Designing a minibinder for a DUF309 protein

Our target is a DUF309 domain-containing protein from the Deinococcaceae, or possibly one domain of it. The site is mostly helical, with aromatic and aliphatic side chains, several lysines and arginines, and a short loop.

The target sequence: MPENFGEALRAGARLFGRGEWWEAHEAWEGPWQRASGEERHFLQALILLAAALHKRWHHGSLTHRNFEKAGRYLDRLPPEYAGVDLRRLRAEVWEALHDPALRPQITPHASAPPPGQGATGVD

The starting binder, 80 residues long: SPLSEEEQLAQDERNDAITDSALAQAKVIIDYAASQGASKEEMEALLQFLRGELDETIKKYKLDDPVEFQELEAEVKEAQ

Predicted starting complex, target first:
Amino acid sequence: MPENFGEALRAGARLFGRGEWWEAHEAWEGPWQRASGEERHFLQALILLAAALHKRWHHGSLTHRNFEKAGRYLDRLPPEYAGVDLRRLRAEVWEALHDPALRPQITPHASAPPPGQGATGVD
Amino acid sequence: SPLSEEEQLAQDERNDAITDSALAQAKVIIDYAASQGASKEEMEALLQFLRGELDETIKKYKLDDPVEFQELEAEVKEAQ
Repeated sequence: MPENFGEALRAGARLFGRGEWWEAHEAWEGPWQRASGEERHFLQALILLAAALHKRWHHGSLTHRNFEKAGRYLDRLPPEYAGVDLRRLRAEVWEALHDPALRPQITPHASAPPPGQGATGVD
Repeated sequence: SPLSEEEQLAQDERNDAITDSALAQAKVIIDYAASQGASKEEMEALLQFLRGELDETIKKYKLDDPVEFQELEAEVKEAQ
């Protein structure tokens, strides 16, 4: 069981990259419940992207409700968060919604603290 | 007979609308109860009731379980 944001992010990212989207979203739910601010928006977006792919390919849905909702959370974030290029991820997931062979990859920084959490004691 | 692609899309759009309506109704009810000073226990019971109403809607229309209900639950727990 991942014990911090970075571990949970990486665990879910591995599942997501293998096409195990339901499991990826489950891996992120606990950290999401504990998160706030940009970290929470980031995890919410990841959860919704995973749900979009799951609904498309596991349940055959032709609409993209979860993808569109994820976009609203992504729009509130910098273009890169926690080492993840969010513009690229969004584009890759859109392509994967139309091609079942594609496996978008999430490649977080191995050791960077989350952006927007403030690592300094000055502020 | 099987649905055409256009018919499937229209059905998916209707199902999405049903999902969105159910979530909006739950949020209105939650927001109202919070505005009236509902206790932690009252809010937990309300969430359980709304979860049950959502489950019946999901079953009736054979929908996917929307992840957004978890978002509503977390918002309530944070406010307490």

All the structures and outcomes here come from prediction, and none from experiment. Each step changes the template, meaning the best binder design so far.

We begin with Asp16→Tyr in helix 1, and get a poorer predicted binder. On the target, the aspartate forms a salt bridge with Lys55, hydrogen-bonds to Thr63 and rests against Arg65. The variant cannot be placed reliably, perhaps because a bulky neutral ring is no substitute for that charge.

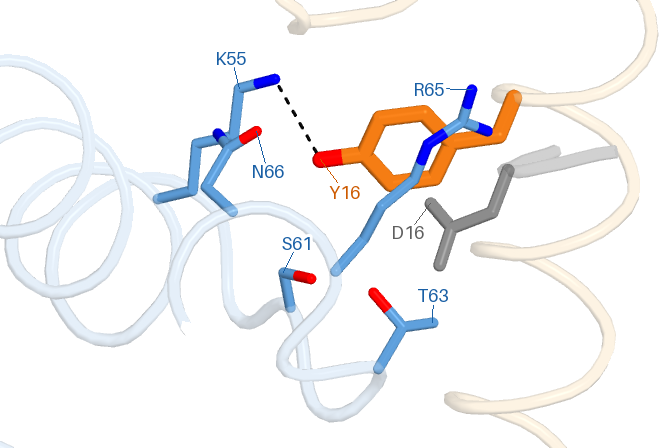
Asp16→Tyr with target Lys55, Thr63 and Arg65, the old side chain in gray, the new in orange and the target's residues in blue. Only one of the repeated predictions is pictured each time, with dashes for its possible hydrogen bonds; some don't hold up in repeat predictions, and the text doesn't count them.

Next come Gln8→Lys, Val67→Asp and Glu71→Asp, which together make a poorer predicted binder. Gln8 normally touches target Leu62, Val67 sits against target Ile47, Leu48 and Ala51, and Glu71 reaches target Lys69 and Tyr73. No convincing complex emerges. A charge on Val67's hydrophobic patch is a likely cost, though we cannot separate the changes.

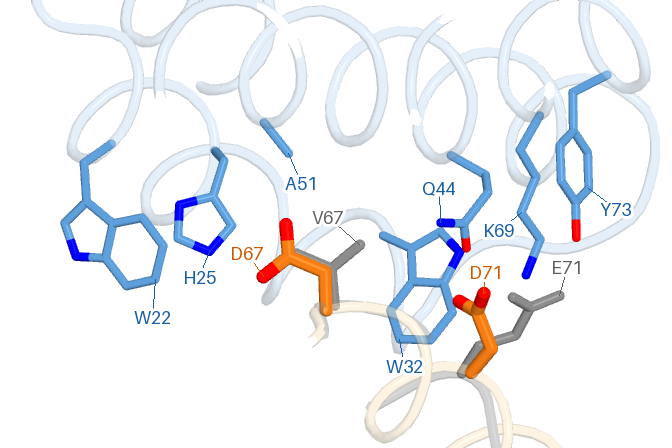
Val67→Asp and Glu71→Asp, overlaid on the template's pose, with target Ala51, Lys69 and Tyr73.

With Asp64→Thr, in the binder's loop, the design is a much better predicted binder and becomes the template. Both side chains lie against target Lys55 and His59 and hydrogen-bond to the histidine, so local contacts don't explain the gain. Elsewhere, binder Glu68 now meets target Leu48, and binder Gln70 trades packing against target Glu29 for a hydrogen bond to Gln44. The branched threonine may seat the loop differently.

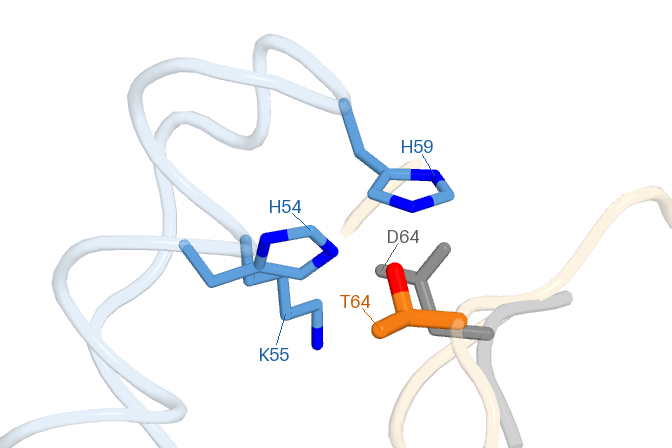
Asp64→Thr with target His54, Lys55 and His59.

Thr19→Ala, in helix 1, gives a poorer predicted binder. Threonine leans on target Arg65, which alanine hardly reaches. Binder Asp20 also loses its packing on that arginine and its salt bridge to target Lys69, and Thr64 loses its hydrogen bond, so the cost may be partly indirect.

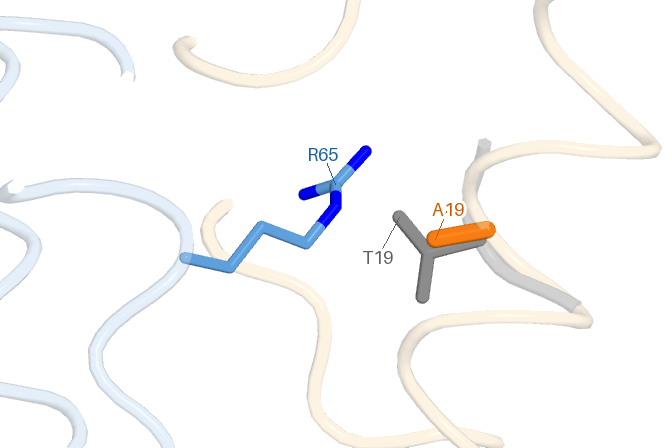
Thr19→Ala beside target Arg65.

Back in the loop, Asp65→Pro yields a much poorer predicted binder. The aspartate touches target Trp22, whereas the variant has no dependable placement. Proline removes a charge and restricts the backbone, and either could upset this loop.

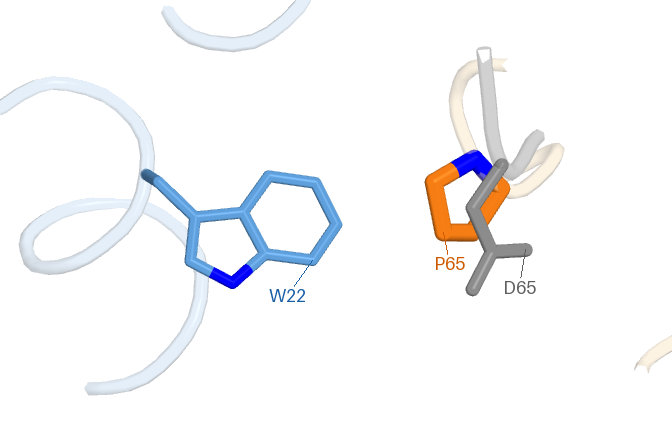
Asp65→Pro beside target Trp22.

Glu13→Lys leaves predicted binding about the same, and we keep the template. Either side chain only grazes target Thr63, which probably explains why this helix 1 position tolerates a reversed charge. Binder Gln70 loses its hydrogen bond to target Gln44 at no evident cost.

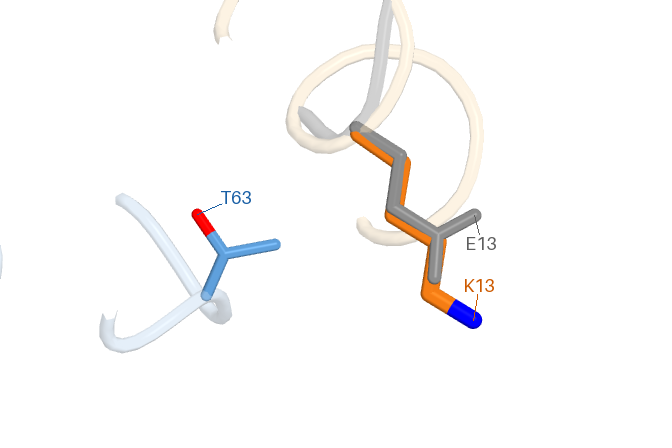
Glu13→Lys beside target Thr63.

Now take Glu5→Arg, Asp12→Asn and Glu73→Trp. The result is a far poorer predicted binder, with no trustworthy pose. The glutamates contribute little contact in this template, but Asp12 nestles against target Ser61 and Thr63 and hydrogen-bonds to the backbone of Leu62. That makes its replacement a suspect, though an unproven one.

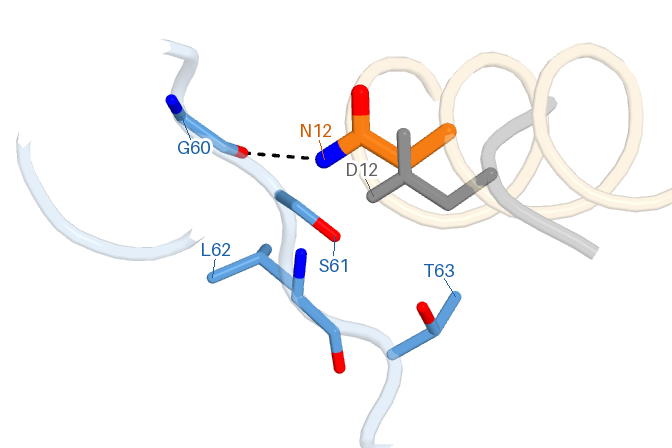
Asp12→Asn with target Ser61, Leu62 and Thr63.

Combining Thr64→Asp, Val67→Asp and Glu68→Leu produces a much poorer predicted binder, whose position on the target is uncertain. This undoes the helpful threonine, puts a carboxylate where valine meets a hydrophobic patch, and removes Glu68's salt bridges to target Arg65 and Lys69. This step alone cannot divide the blame.

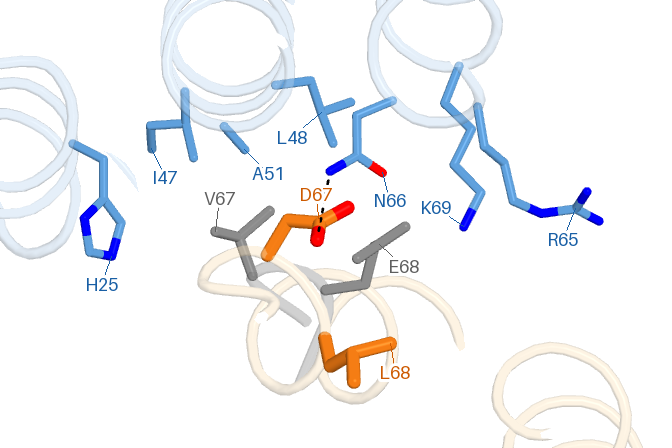
Val67→Asp and Glu68→Leu with target Ile47, Leu48, Ala51, Arg65 and Lys69.

The variant with Leu9→Tyr, Leu23→Phe and Glu68→Arg is a poorer predicted binder. Tyr9 keeps the contact with target Leu62 and adds Thr63, while Phe23 finds no lasting partner. Arg68 brings positive charge close to target Lys55, Arg65 and Lys69. Repulsion is plausible, although the other changes may contribute.

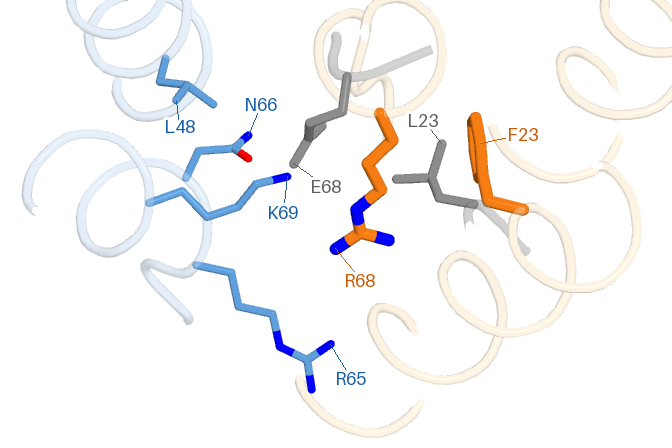
Glu68→Arg and Leu23→Phe with target Leu48, Arg65 and Lys69.

In helix 3, Lys77→Met makes a poorer predicted binder. Neither side chain holds a steady contact here, so the effect seems indirect. Binder Thr64 loses its hydrogen bond to target His59, and Val67 comes away from target Ile47 and Leu48.

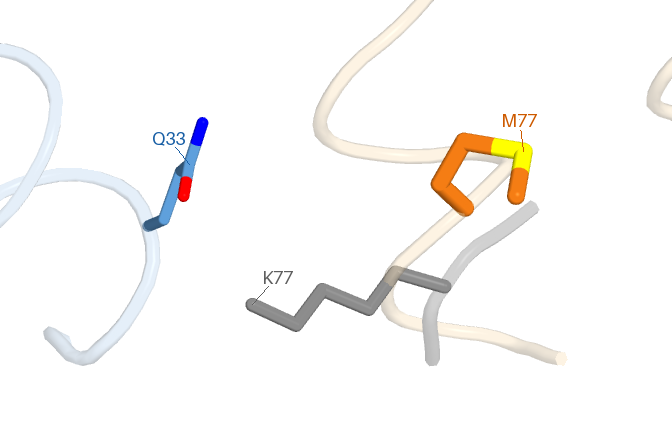
Lys77→Met near target Gln33.

Apply Asp12→Leu, Asp16→Tyr and Asp20→Gln, and we have a much poorer predicted binder that finds no clear pose. These aspartates line helix 1, facing the target's loop and its Lys55, Arg65 and Lys69. Neutralizing the row probably removes the charge pairing that positions the helix.

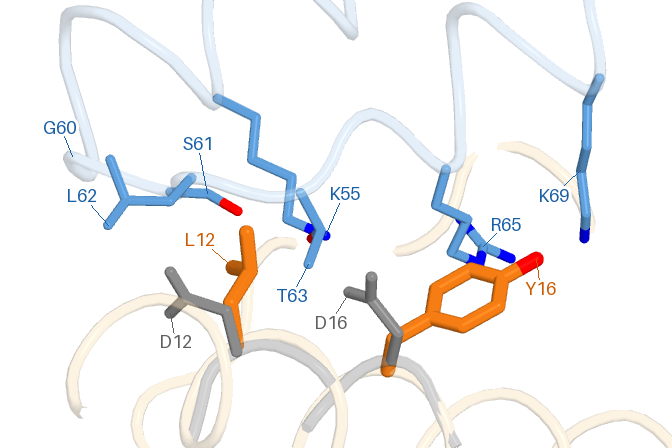
Asp16→Tyr and Asp12→Leu, overlaid on the template's pose, with target Lys55, Leu62, Thr63 and Arg65.

Gln8→Phe, Leu23→Val and Lys77→Leu add up to a far poorer predicted binder. In the template, Gln8 rests on target Leu62, Leu23 brushes target Arg65, and Lys77 has no regular partner. The variant cannot be placed with confidence, and those sparse contacts don't tell us why.

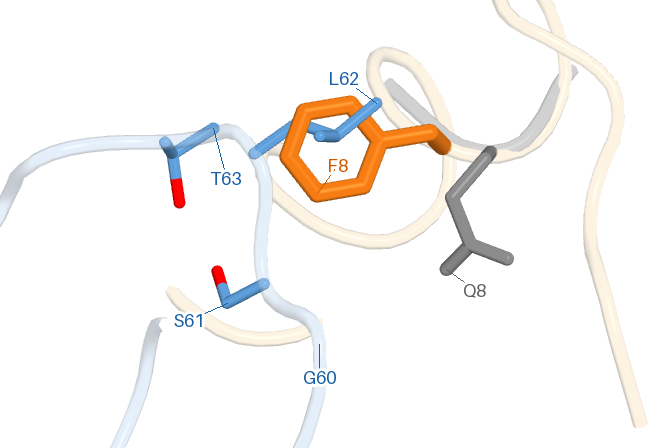
Gln8→Phe, overlaid on the template's pose, with the target loop from Gly60 to Thr63.

Leu23→Phe on its own gives a much poorer predicted binder, again without a reliable pose. Since leucine scarcely reaches target Arg65, lost contact is an unlikely explanation. The larger ring might instead disturb the binder's own packing.

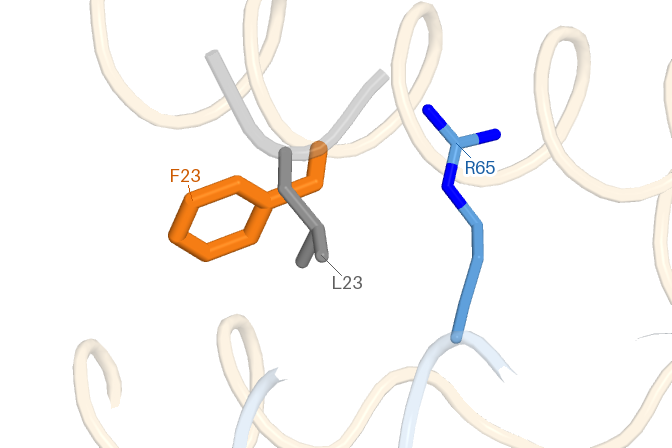
Leu23→Phe near target Arg65.

After Asp20→Val, the design is a much poorer predicted binder. The aspartate forms salt bridges with target Arg65 and Lys69, which valine cannot do, and no well-defined complex results. This suggests that the acid helps anchor helix 1.

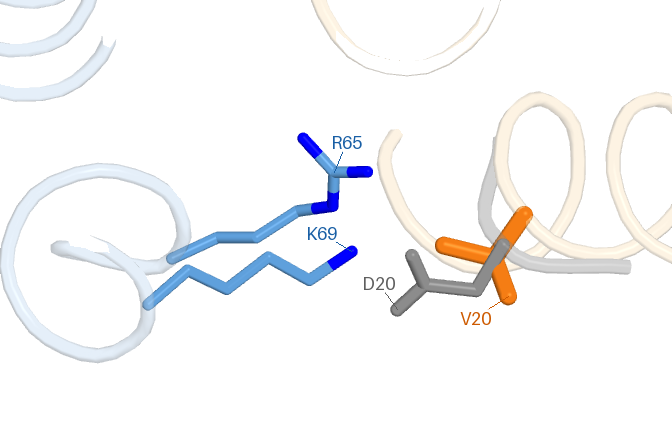
Asp20→Val, overlaid on the template's pose, with target Arg65 and Lys69.

Glu68→Leu on its own, at the start of helix 3, gives a much better predicted binder, and we carry it forward. The salt bridges to target Arg65 and Lys69 disappear, and leucine only skims the arginine. However, binder Asp65 gains a salt bridge to target Lys55 and a hydrogen bond to target Asn66. The loop may settle more favorably, despite some lost contacts at binder Thr64, Val67 and Glu71. The earlier combination containing this leucine therefore probably suffered from its new aspartates.

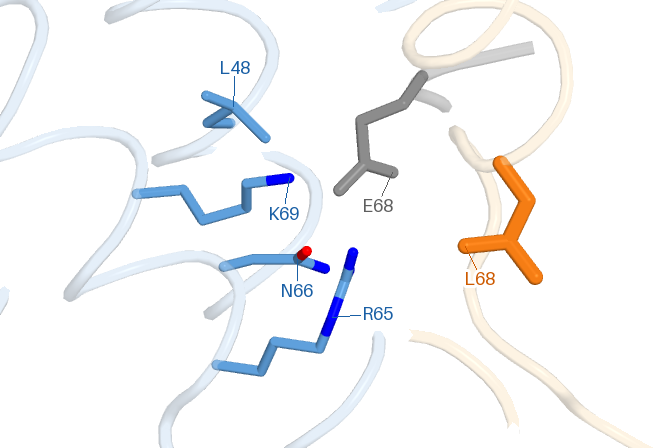
Glu68→Leu with target Leu48, Arg65, Asn66 and Lys69.

With Glu73→His, we have neither a better nor a poorer predicted binder, so the template stays. Histidine keeps the packing against target Trp32 and touches Gln33 where glutamate hydrogen-bonds to it, apparently an even trade.

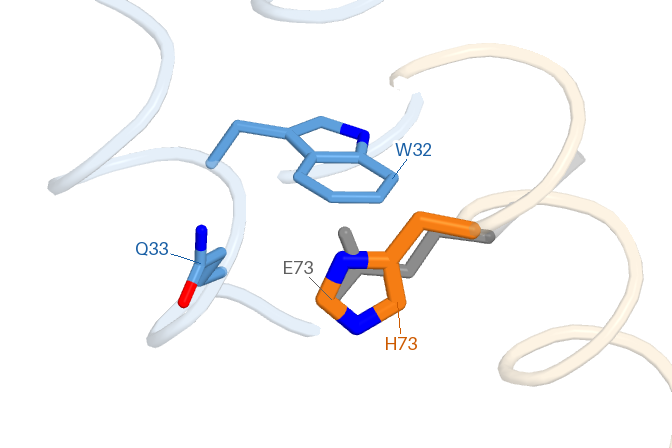
Glu73→His with target Trp32 and Gln33.

Together, Glu13→Thr, Asp16→Asn and Ala74→Glu make a far poorer predicted binder. Position 13 has little contact to lose. Asn16 keeps target Thr63 and Arg65 but gives up the salt bridge to Lys55. Glu74 pairs with target Arg40 in place of alanine's packing on Trp32, and binder Val67 shifts from target Ile47 and Ala51 to Leu48. Any of these losses could matter.

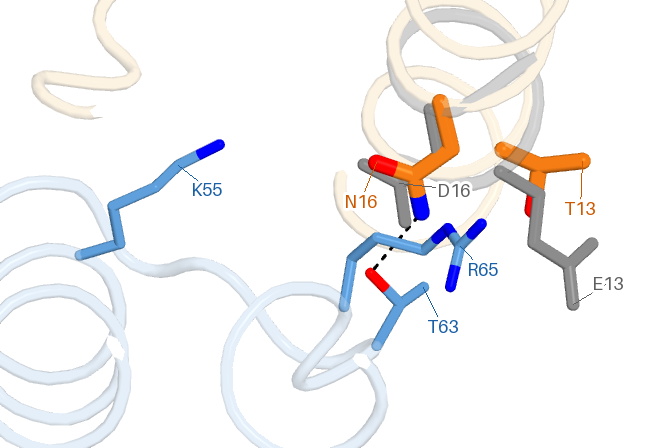
Asp16→Asn and Glu13→Thr with target Lys55, Thr63 and Arg65.

From Glu5→Leu, Glu13→Lys and Thr19→Ala we get a better predicted binder, which becomes the template. Leu5 packs against target Leu62, which glutamate hardly touches, and binder Glu71 gains contact with target Leu48. Lys13 stays marginal, and Ala19 largely lets go of target Arg65. On an earlier template those two changes were neutral and harmful respectively, so the hydrophobic contact at position 5 is the likeliest benefit, though it is never tested alone.

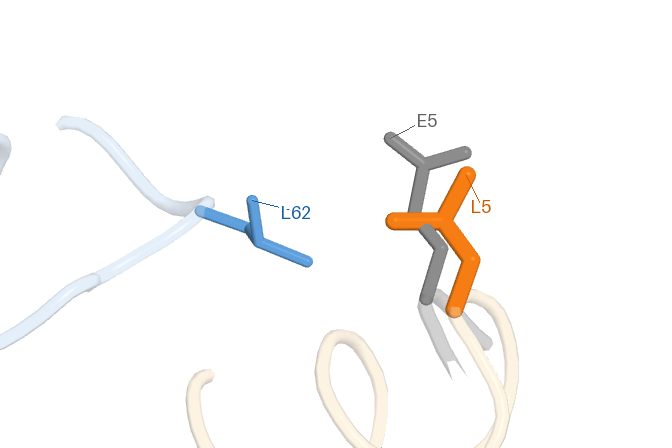
Glu5→Leu beside target Leu62.

Ala74→Tyr, in helix 3, results in a poorer predicted binder. Alanine touches only target Trp32, while tyrosine also reaches the target's Arg40, Gln44 and Tyr73 and hydrogen-bonds to His41. Yet binder Val67 loses target His25, hinting that the ring fits at the expense of packing elsewhere.

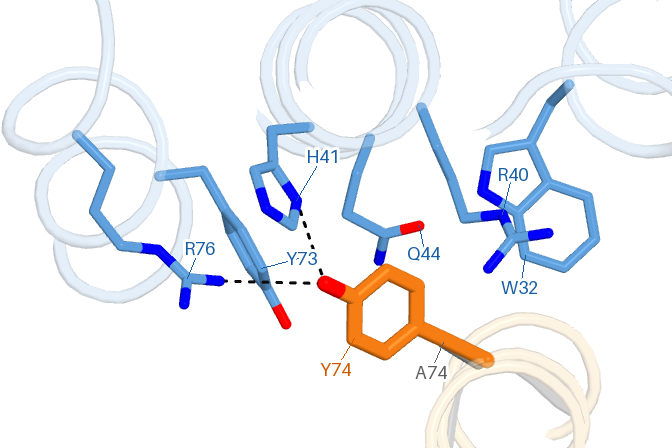
Ala74→Tyr with target Trp32, Arg40, His41, Gln44 and Tyr73.

The best design overall thus carries Glu5→Leu, Glu13→Lys, Thr19→Ala, Asp64→Thr and Glu68→Leu. It is a much better predicted binder than the start, and its interface is modelled with confidence.

Its sequence: SPLSLEEQLAQDKRNDAIADSALAQAKVIIDYAASQGASKEEMEALLQFLRGELDETIKKYKLTDPVLFQELEAEVKEAQ

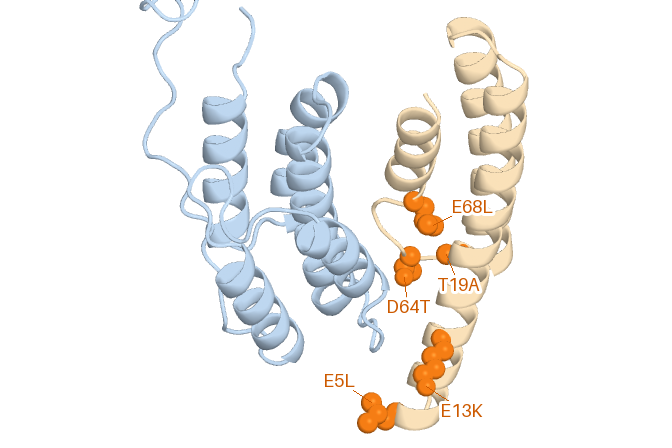
The whole final complex, with the target in pale blue, the binder in pale orange and side chains that differ from the start as orange spheres.

So what does this target want? In the binder's helix 1, the predictions favor Leu5, Gln8 and Leu9 around target Leu62, followed by acids: Asp12 for the target's loop, Asp16 for its Lys55 and Asp20 for its Arg65. In the binder's loop, they favor threonine at 64, aspartate at 65, and nonpolar Pro66 and Val67 against the surface around target Trp22 and Ala51. In helix 3, they prefer leucine to glutamate at 68. Binder Gln70, Glu73, a small Ala74 and Lys77 gather around target Trp32, while Glu71 and Glu78 pair with the target's basic side chains.

The predictions argue against stripping the aspartates from helix 1's contact face, and against proline at 65, methionine at 77 and aromatic rings at 23 or 74. On the weaker evidence of combined changes, they also discourage an acid at 67 and a positive charge at 68. Here, keeping a salt bridge or adding contacts does not by itself make a better predicted binder.